Swapping nanobody residues against a DNA mismatch repair protein

The target is a DNA mismatch repair protein from Microbacteriaceae, or possibly one domain of it: MSAIATNATRTREPFPDVVPGLQISPAAPGLWRVTRPQGAVLGHIEQRGVGAELRFGAKRLVAGGIRSIELGEFWSSRDAAEVFR

The starting binder is a 122-residue nanobody: QVQLVESGGGLVQAGASLRLSCAASGSILSSGSYLLGWYRQAPGKQRELVAAIFGRNGRTNYADSVKGRFTISRDRAKNMVYLQMNSLKPEDTAVYYCNFVKVSDDDAIVSWGQGTQVTVSS

The two are predicted to dock like this:
């Protein structure tokens, strides 16, 4: 998946939180891939907006990766990851 | 399939309180991993997250514009989700939507209510 940047700052950084039961790794600037410890890809978290408008969107991959479903948009990276648990 | 029906909206003066309710079908609140949320959409604007509560741990999250004024809660026995809105301002005027999300290894369920109008006059 190509990076989709929706903000002025495009960085490829480690996900700022450790969330039990998930592995979350950078896929592109402002985009993280969410997997289980055994490697199953659950979906992605993407950075949206900048500064005080910064939010994190979560999308679930379904149908073998053919479709994605918007799970929500959150004010913190931790909450965006928690929806996958 | 989950059905959500909101109620409790209305027209109020600035500074007033309202409590929104969302009735959920089935026993969706008895299982552990889900997200319940309230979103709102003002005319000409995109729908935005107002408040969320996670089923697993009860963690809550709020938009900065409503922190300290709004409280999300749930009643598992009644399959109800609530949004207590205090100190209402004209900028809180919007249609408010209840939202349910549940993710499993193979699927995701995302449901929305039809919305309830909240109008706050100055």

The site on the target comprises strand residues Arg60, Val62 and Ile69 through Phe74, helix residues Arg78, Asp79 and Glu82 through Phe84, and loop residues Arg36, Trp75 and Arg85. Numbering runs sequentially along each chain and follows no antibody scheme. Nothing here is measured: the structures are predictions, and the changes in binding are a computational model's assessment of them.

Every swap is in the binder, whose three antigen-binding loops are called CDR1, CDR2 and CDR3. Each variant is built on and compared with the template, meaning the best design so far.

What happens when the starting design takes p.Ser33Gly in CDR1, p.Gly55Ser in CDR2 and p.Ser104Val in CDR3? Predicted binding is stronger, and this variant becomes the template. The starting design cannot be placed on the target with confidence, but this one can. The backbone of the binder's Val104 hydrogen-bonds to target Arg60, while Gly33 only grazes target Arg85 and Ser55 has no lasting contact. Valine favors an extended backbone and may help shape CDR3 for that bond, though the three swaps cannot be credited separately.

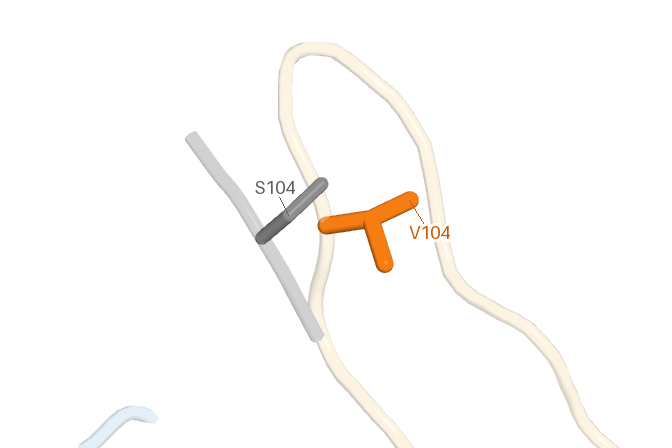
The p.Ser104Val swap, with the old side chain gray and the new one orange; target residues are blue in the close-ups, but none is near enough to be drawn here. The close-ups each come from a single predicted structure, whose polar contacts are dashed; a bond that most other predictions lack is treated as absent in the text.

How does the template respond to p.Leu35Phe in CDR1 with p.Phe54Asp and p.Arg59His in CDR2? The result is a large predicted loss, with no reliable placement on the target. In the template, Leu35 rests on target Phe74 and Val83, and Phe54 lies against target Asp79, Glu82 and Val83. The binder's Arg59 forms a salt bridge with target Asp79, despite sitting near the like charge of target Arg78. Adding an aspartate beside two acids while removing an arginine plausibly makes the charges a poor match, although the bulkier residue at 35 could also contribute.

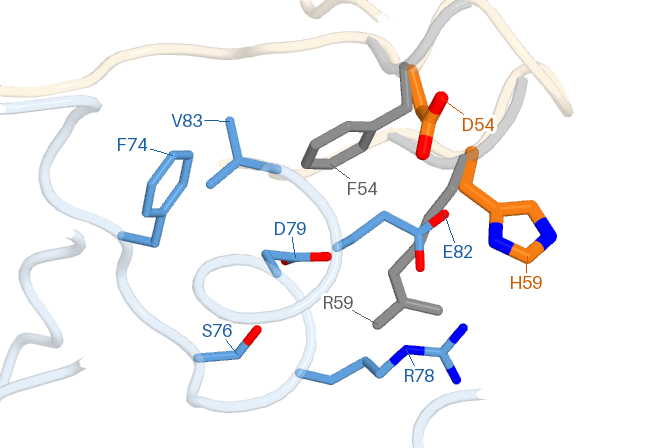
The p.Arg59His and p.Phe54Asp swaps, overlaid on the template's pose near target Phe74, Arg78, Asp79, Glu82 and Val83.

What does p.Phe54His do by itself? Predicted binding is far weaker, and the binder no longer settles into a dependable position. Histidine keeps a flat ring, but a smaller and more polar one. It probably makes a poorer cover for target Val83 and the carbon portions of target Asp79 and Glu82.

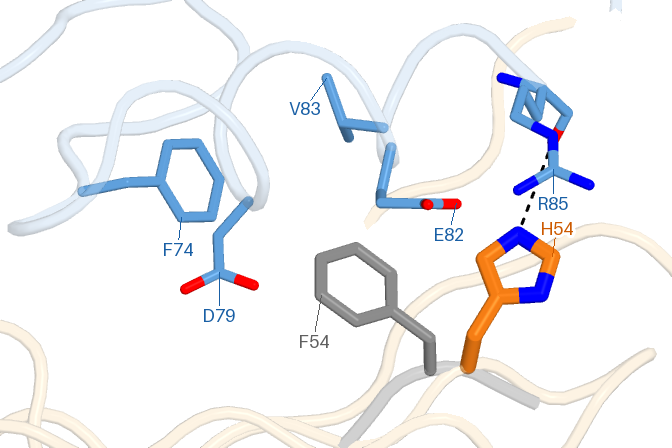
The p.Phe54His swap near target Phe74, Asp79, Glu82, Val83 and Arg85.

What is the effect of p.Ala108Tyr in CDR3? It brings a large predicted loss. The binder's Ala108 tucks against target Arg60 and Ile69, whereas the tyrosine variant has no clear docking position. A space that suits a methyl group may be too tight for a ring, which could push CDR3 away from the target's strands.

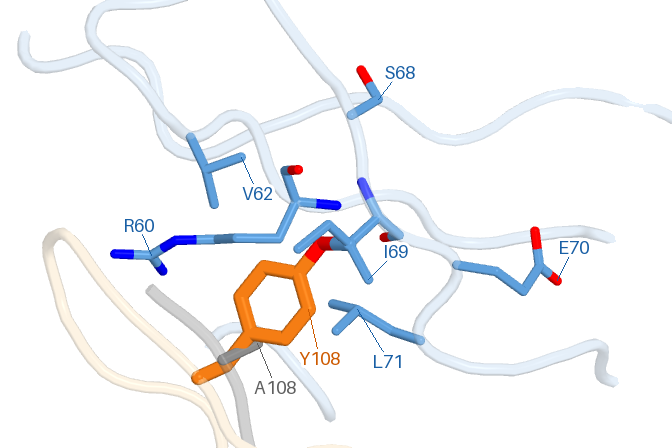
The p.Ala108Tyr swap near target Arg60, Val62, Ile69 and Leu71.

How does p.Arg56His in CDR2 fare alongside p.Asp107Pro in CDR3? Predicted binding falls sharply, and the placement becomes uncertain. The template's Arg56 lies along target Arg85 and hydrogen-bonds to its backbone, while Asp107 uses its own backbone to bond to target Arg60. Histidine lacks arginine's reach, and proline both restricts the backbone and removes its amide hydrogen. Either could be enough to cause the loss.

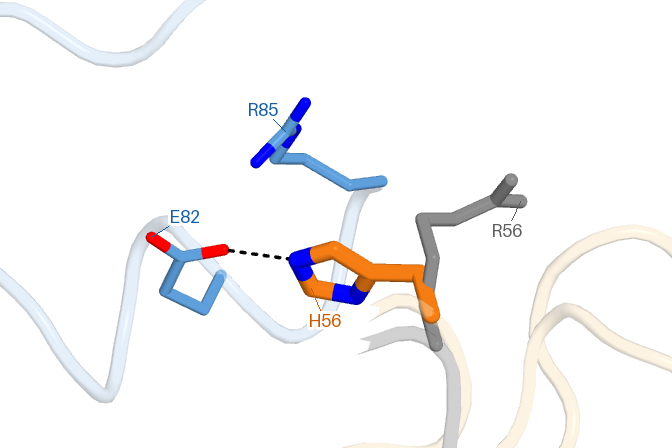
The p.Arg56His swap near target Glu82 and Arg85.

What follows from p.Arg59Gly in CDR2 with p.Asp106Lys and p.Asp107Asn in CDR3? This is a large predicted loss, leaving no trustworthy arrangement of the two proteins. Glycine cannot make Arg59's salt bridge to target Asp79. The binder's Asp106 only brushes target Arg60, Val62 and Ala63, but lysine there would bring positive charge toward that arginine. Asparagine could in principle keep the backbone bond at 107, so the other two swaps are the more obvious suspects, though none is tested alone.

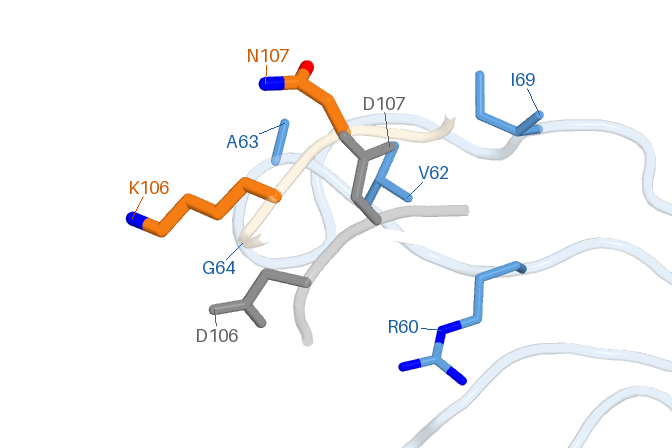
The p.Asp106Lys and p.Asp107Asn swaps near target Arg60, Val62, Ala63 and Ile69.

Where do p.Phe54Gly in CDR2 and p.Val103Tyr in CDR3 lead? Predicted binding is much weaker, and the model cannot position the binder reliably. Glycine removes the whole ring that lies on the target's helix. Meanwhile the binder's Val103, which fits against target Arg60 and Leu71, gives way to a much larger side chain. The pair may leave a gap in one place and crowding in another.

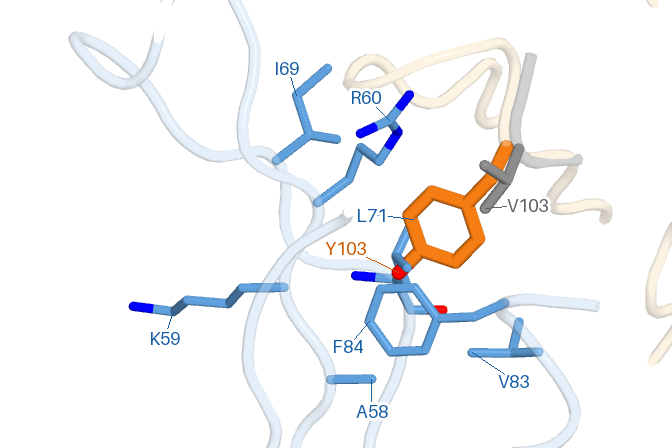
The p.Val103Tyr swap, overlaid on the template's pose near target Arg60, Ile69, Leu71, Val83 and Phe84.

What comes of p.Arg56Pro in CDR2 with p.Asp106His in CDR3? A large predicted loss follows, with no well-defined complex. Proline cannot reproduce Arg56's reach to the backbone of target Arg85, and it may distort CDR2. Since the binder's residue 106 makes only glancing contact, the swap at 56 seems the likelier cause, but the pairing leaves that open.

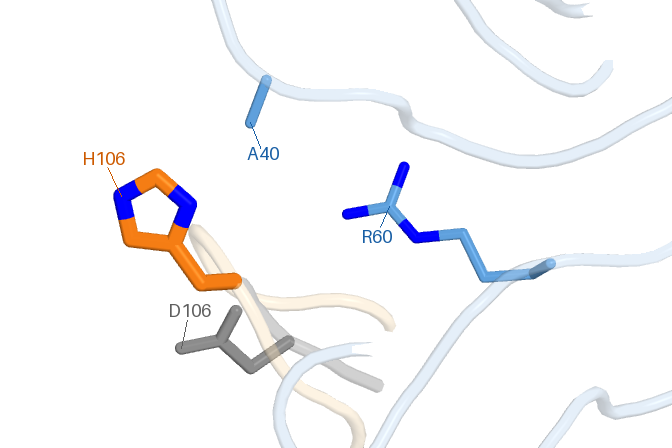
The p.Asp106His swap near target Ala40 and Arg60.

How does p.Phe54Tyr alone compare with the template? Predicted binding is far weaker, and the docking is again unresolved. Tyrosine adds only a hydroxyl to the ring that lies against target Asp79, Glu82 and Val83. That group may lack room or a hydrogen-bonding partner. Together with the histidine result, this suggests that the position is sensitive to both ring shape and polarity.

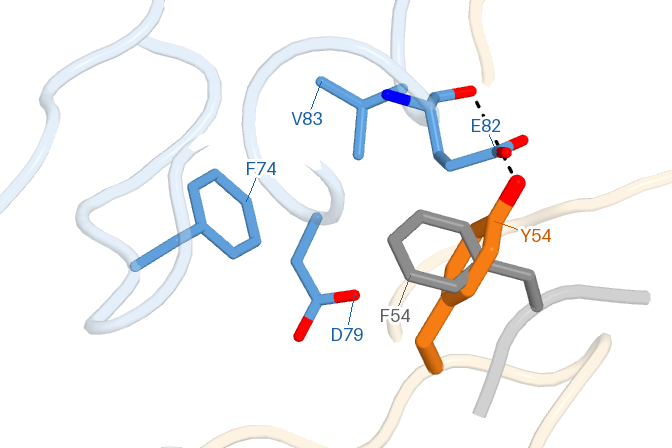
The p.Phe54Tyr swap near target Phe74, Asp79, Glu82 and Val83.

What does p.Asp107Ser in CDR3 do? It yields a predicted gain and is carried into the template. The binder's Ser107 keeps the backbone hydrogen bond to target Arg60, so that bond does not require an acidic side chain. Elsewhere, the binder's framework residue Glu48 comes to rest on target Trp75. A small, neutral residue after two consecutive aspartates may ease repulsion within the loop and let the binder seat itself a little differently.

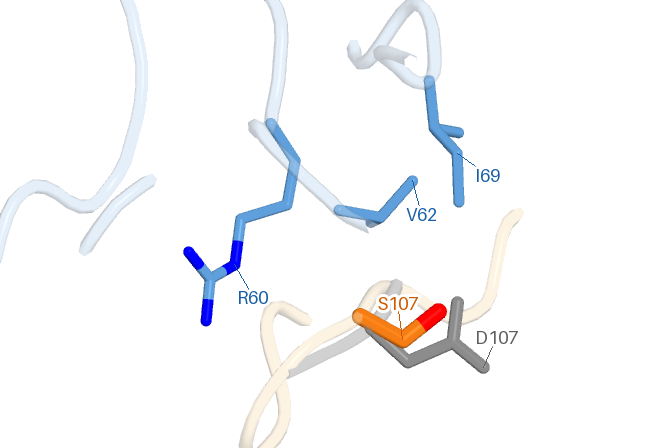
The p.Asp107Ser swap near target Arg60, Val62 and Ile69.

What about the neighboring swap, p.Asp106Asn? Predicted binding is stronger, so this variant becomes the template. The aspartate skims target Arg60, Leu61 and Val62, and the asparagine skims just Arg60 and Val62. The swap removes a charge while keeping nearly the same shape, but these faint contacts do not account for the gain.

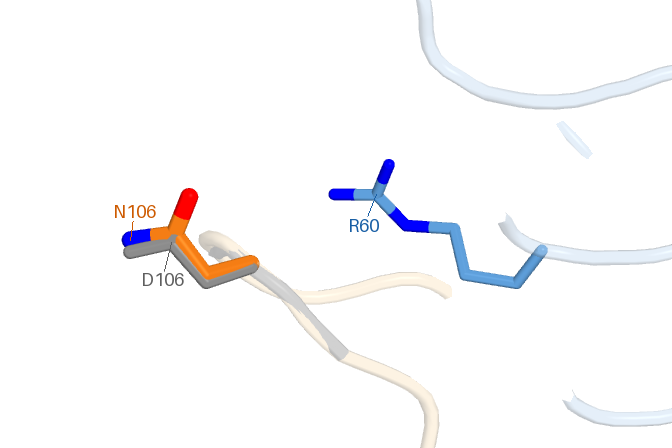
The p.Asp106Asn swap near target Arg60.

How do p.Ile28Val in CDR1 and p.Asn61Ile in CDR2 perform together? They give a predicted gain, and both join the template. The binder's residue 28 has no persistent target contact before or after. At binder position 61, asparagine touches and hydrogen-bonds to target Asp79, whereas isoleucine gives up the bond and lies against both Asp79 and target Phe74. Covering an aromatic surface may be worth more here than the polar bond, although an indirect effect of Val28 remains possible.

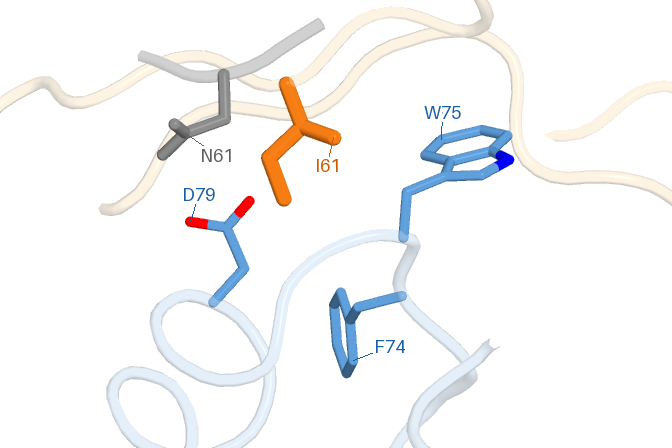
The p.Asn61Ile swap near target Phe74, Trp75 and Asp79.

What results from p.Phe54His and p.Arg59Tyr in CDR2 with p.Asp105Gln in CDR3? Predicted binding is weaker, and the template stands. This time the binder stays docked, with His54 touching target Glu82 as Phe54 does in the current template. Its Tyr59 spreads over target Arg78, Asp79 and Glu82, replacing the salt bridge to Asp79 with a hydrogen bond. Binder position 105 only grazes target Arg60 either way, and Val103 loses touch with target Leu71. Tyrosine's broader contact apparently does not offset the combined costs, which cannot be assigned to any one swap.

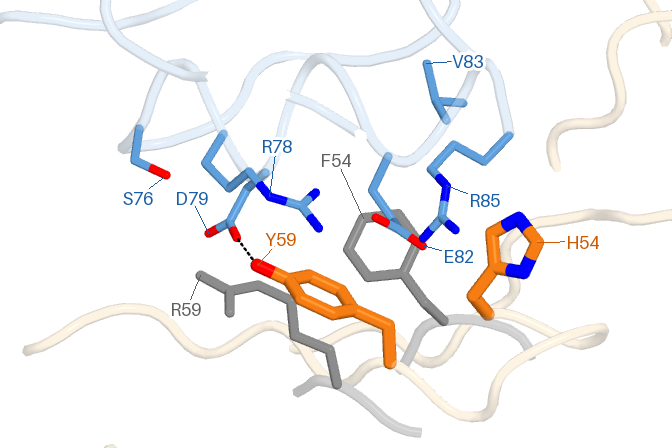
The p.Arg59Tyr and p.Phe54His swaps near target Arg78, Asp79, Glu82 and Val83.

What if p.Gly33Ser and p.Ile61Asn restore two starting residues? The outcome is a predicted loss, so neither is kept. The binder gains two hydrogen bonds: Ser33 reaches the backbone of target Arg85, where glycine has no steady contact, and Asn61 bonds to target Asp79. However, position 61 no longer covers target Phe74, and the binder's Ala108 comes away from target Ile69. Polar groups must shed water to pair up, so the new bonds may be worth less than the nonpolar contacts given up.

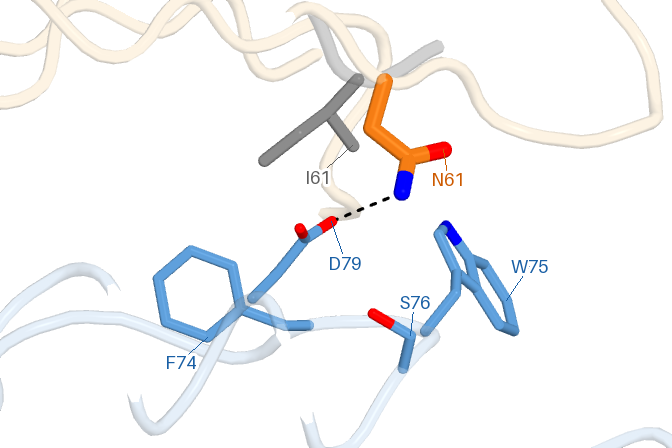
The p.Ile61Asn swap near target Phe74, Trp75, Ser76 and Asp79.

How does the template take p.Leu35Ala in CDR1 with p.Asn106Asp in CDR3? Predicted binding is stronger, and both swaps are adopted. The binder's Leu35 presses on target Phe74 and Val83, while Ala35 scarcely reaches Val83. Position 106 stays at the fringe, near target Arg60 and Val62.

The surrounding contacts rearrange. The binder's Phe54 now meets target Phe74, its Asn57 meets target Glu82, and its Arg59 lies against target Asp79 and clear of target Arg78. In exchange, Ile61 leaves target Phe74 and Val103 leaves target Leu71. Because asparagine at 106 is favored over aspartate when tested alone, Ala35 is the likelier source of the gain, perhaps by giving CDR2 room to settle against the helix.

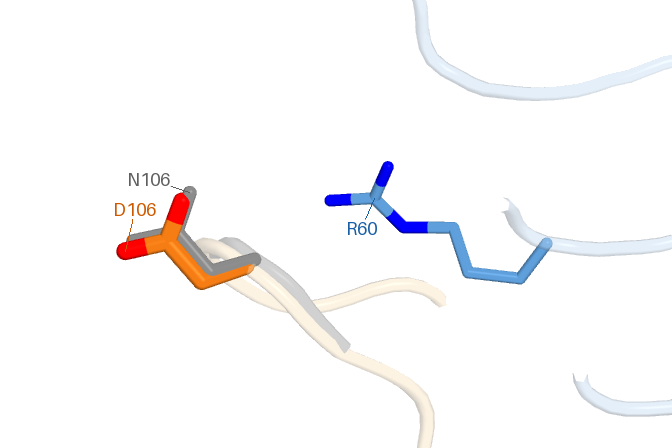
The p.Asn106Asp swap near target Arg60.

What happens with p.Gly33Pro in CDR1 and p.Val110Glu in CDR3? There is a large predicted loss, and the binder has no convincing position on the target. The template's Gly33 lightly touches target Arg85, and its Val110 lightly touches target Ile69, Glu70 and Leu71. Proline may forbid a backbone shape that glycine allows, while glutamate would put a charge beside another acid and two nonpolar residues. Either explanation fits.

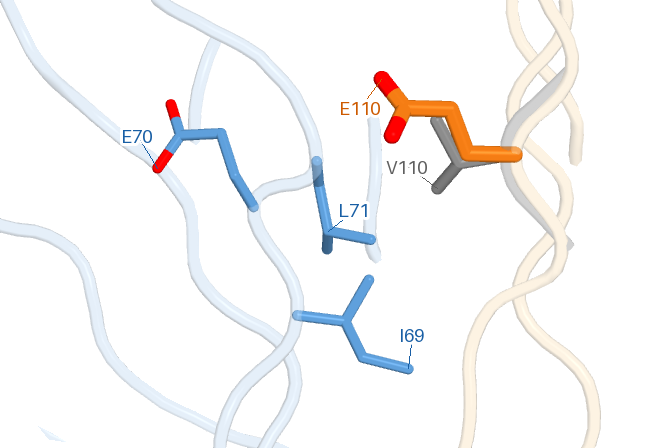
The p.Val110Glu swap, overlaid on the template's pose near target Ile69, Glu70 and Leu71.

The best design overall is the template produced by p.Leu35Ala and p.Asn106Asp. It differs from the start by p.Ile28Val, p.Ser33Gly, p.Leu35Ala, p.Gly55Ser, p.Asn61Ile, p.Ser104Val and p.Asp107Ser, with position 106 back at its original aspartate. Its interface is modelled with confidence, and its predicted binding is far stronger than the starting design's.

Its sequence is: QVQLVESGGGLVQAGASLRLSCAASGSVLSSGGYALGWYRQAPGKQRELVAAIFSRNGRTIYADSVKGRFTISRDRAKNMVYLQMNSLKPEDTAVYYCNFVKVVDDSAIVSWGQGTQVTVSS

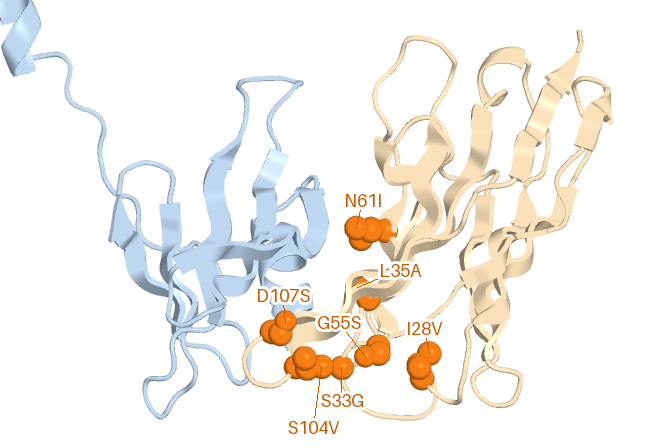
The whole final complex, with the target pale blue, the binder pale orange and the side chains that differ from the start shown as orange spheres.

What, then, does this target want from a binder? Around its helix, the predictions favor a CDR2 with phenylalanine at 54, lying on target Phe74, Asp79 and Glu82. They also favor keeping the binder's Arg59 for its salt bridge to target Asp79 and Arg56 for its bond to the backbone of target Arg85, though neither is swapped alone. The binder's Asn57 adds a hydrogen bond to target Glu82. Binder position 61 appears to suit a nonpolar side chain, with isoleucine touching target Asp79 and joining framework residues Leu49 and Ala63 on target Trp75.

Along the target's strands, the predictions favor a CDR3 with compact side chains. The binder's Val104 and Ser107 make backbone hydrogen bonds to target Arg60, and Ala108 rests against that same arginine. Its Val103 contacts target Arg60 and Phe84, and its Val101 covers target Leu71 and Val83. In CDR1, the favored residues are small, with glycine at 33 and alanine at 35.

The clearest swaps to avoid, each a large predicted loss on its own, are histidine or tyrosine at binder position 54 and tyrosine at 108. Evidence from combined swaps also argues against proline at 33, 56 or 107, a bulky ring at 103, an acid at 54 or 110, and giving up nonpolar contact merely to add hydrogen bonds.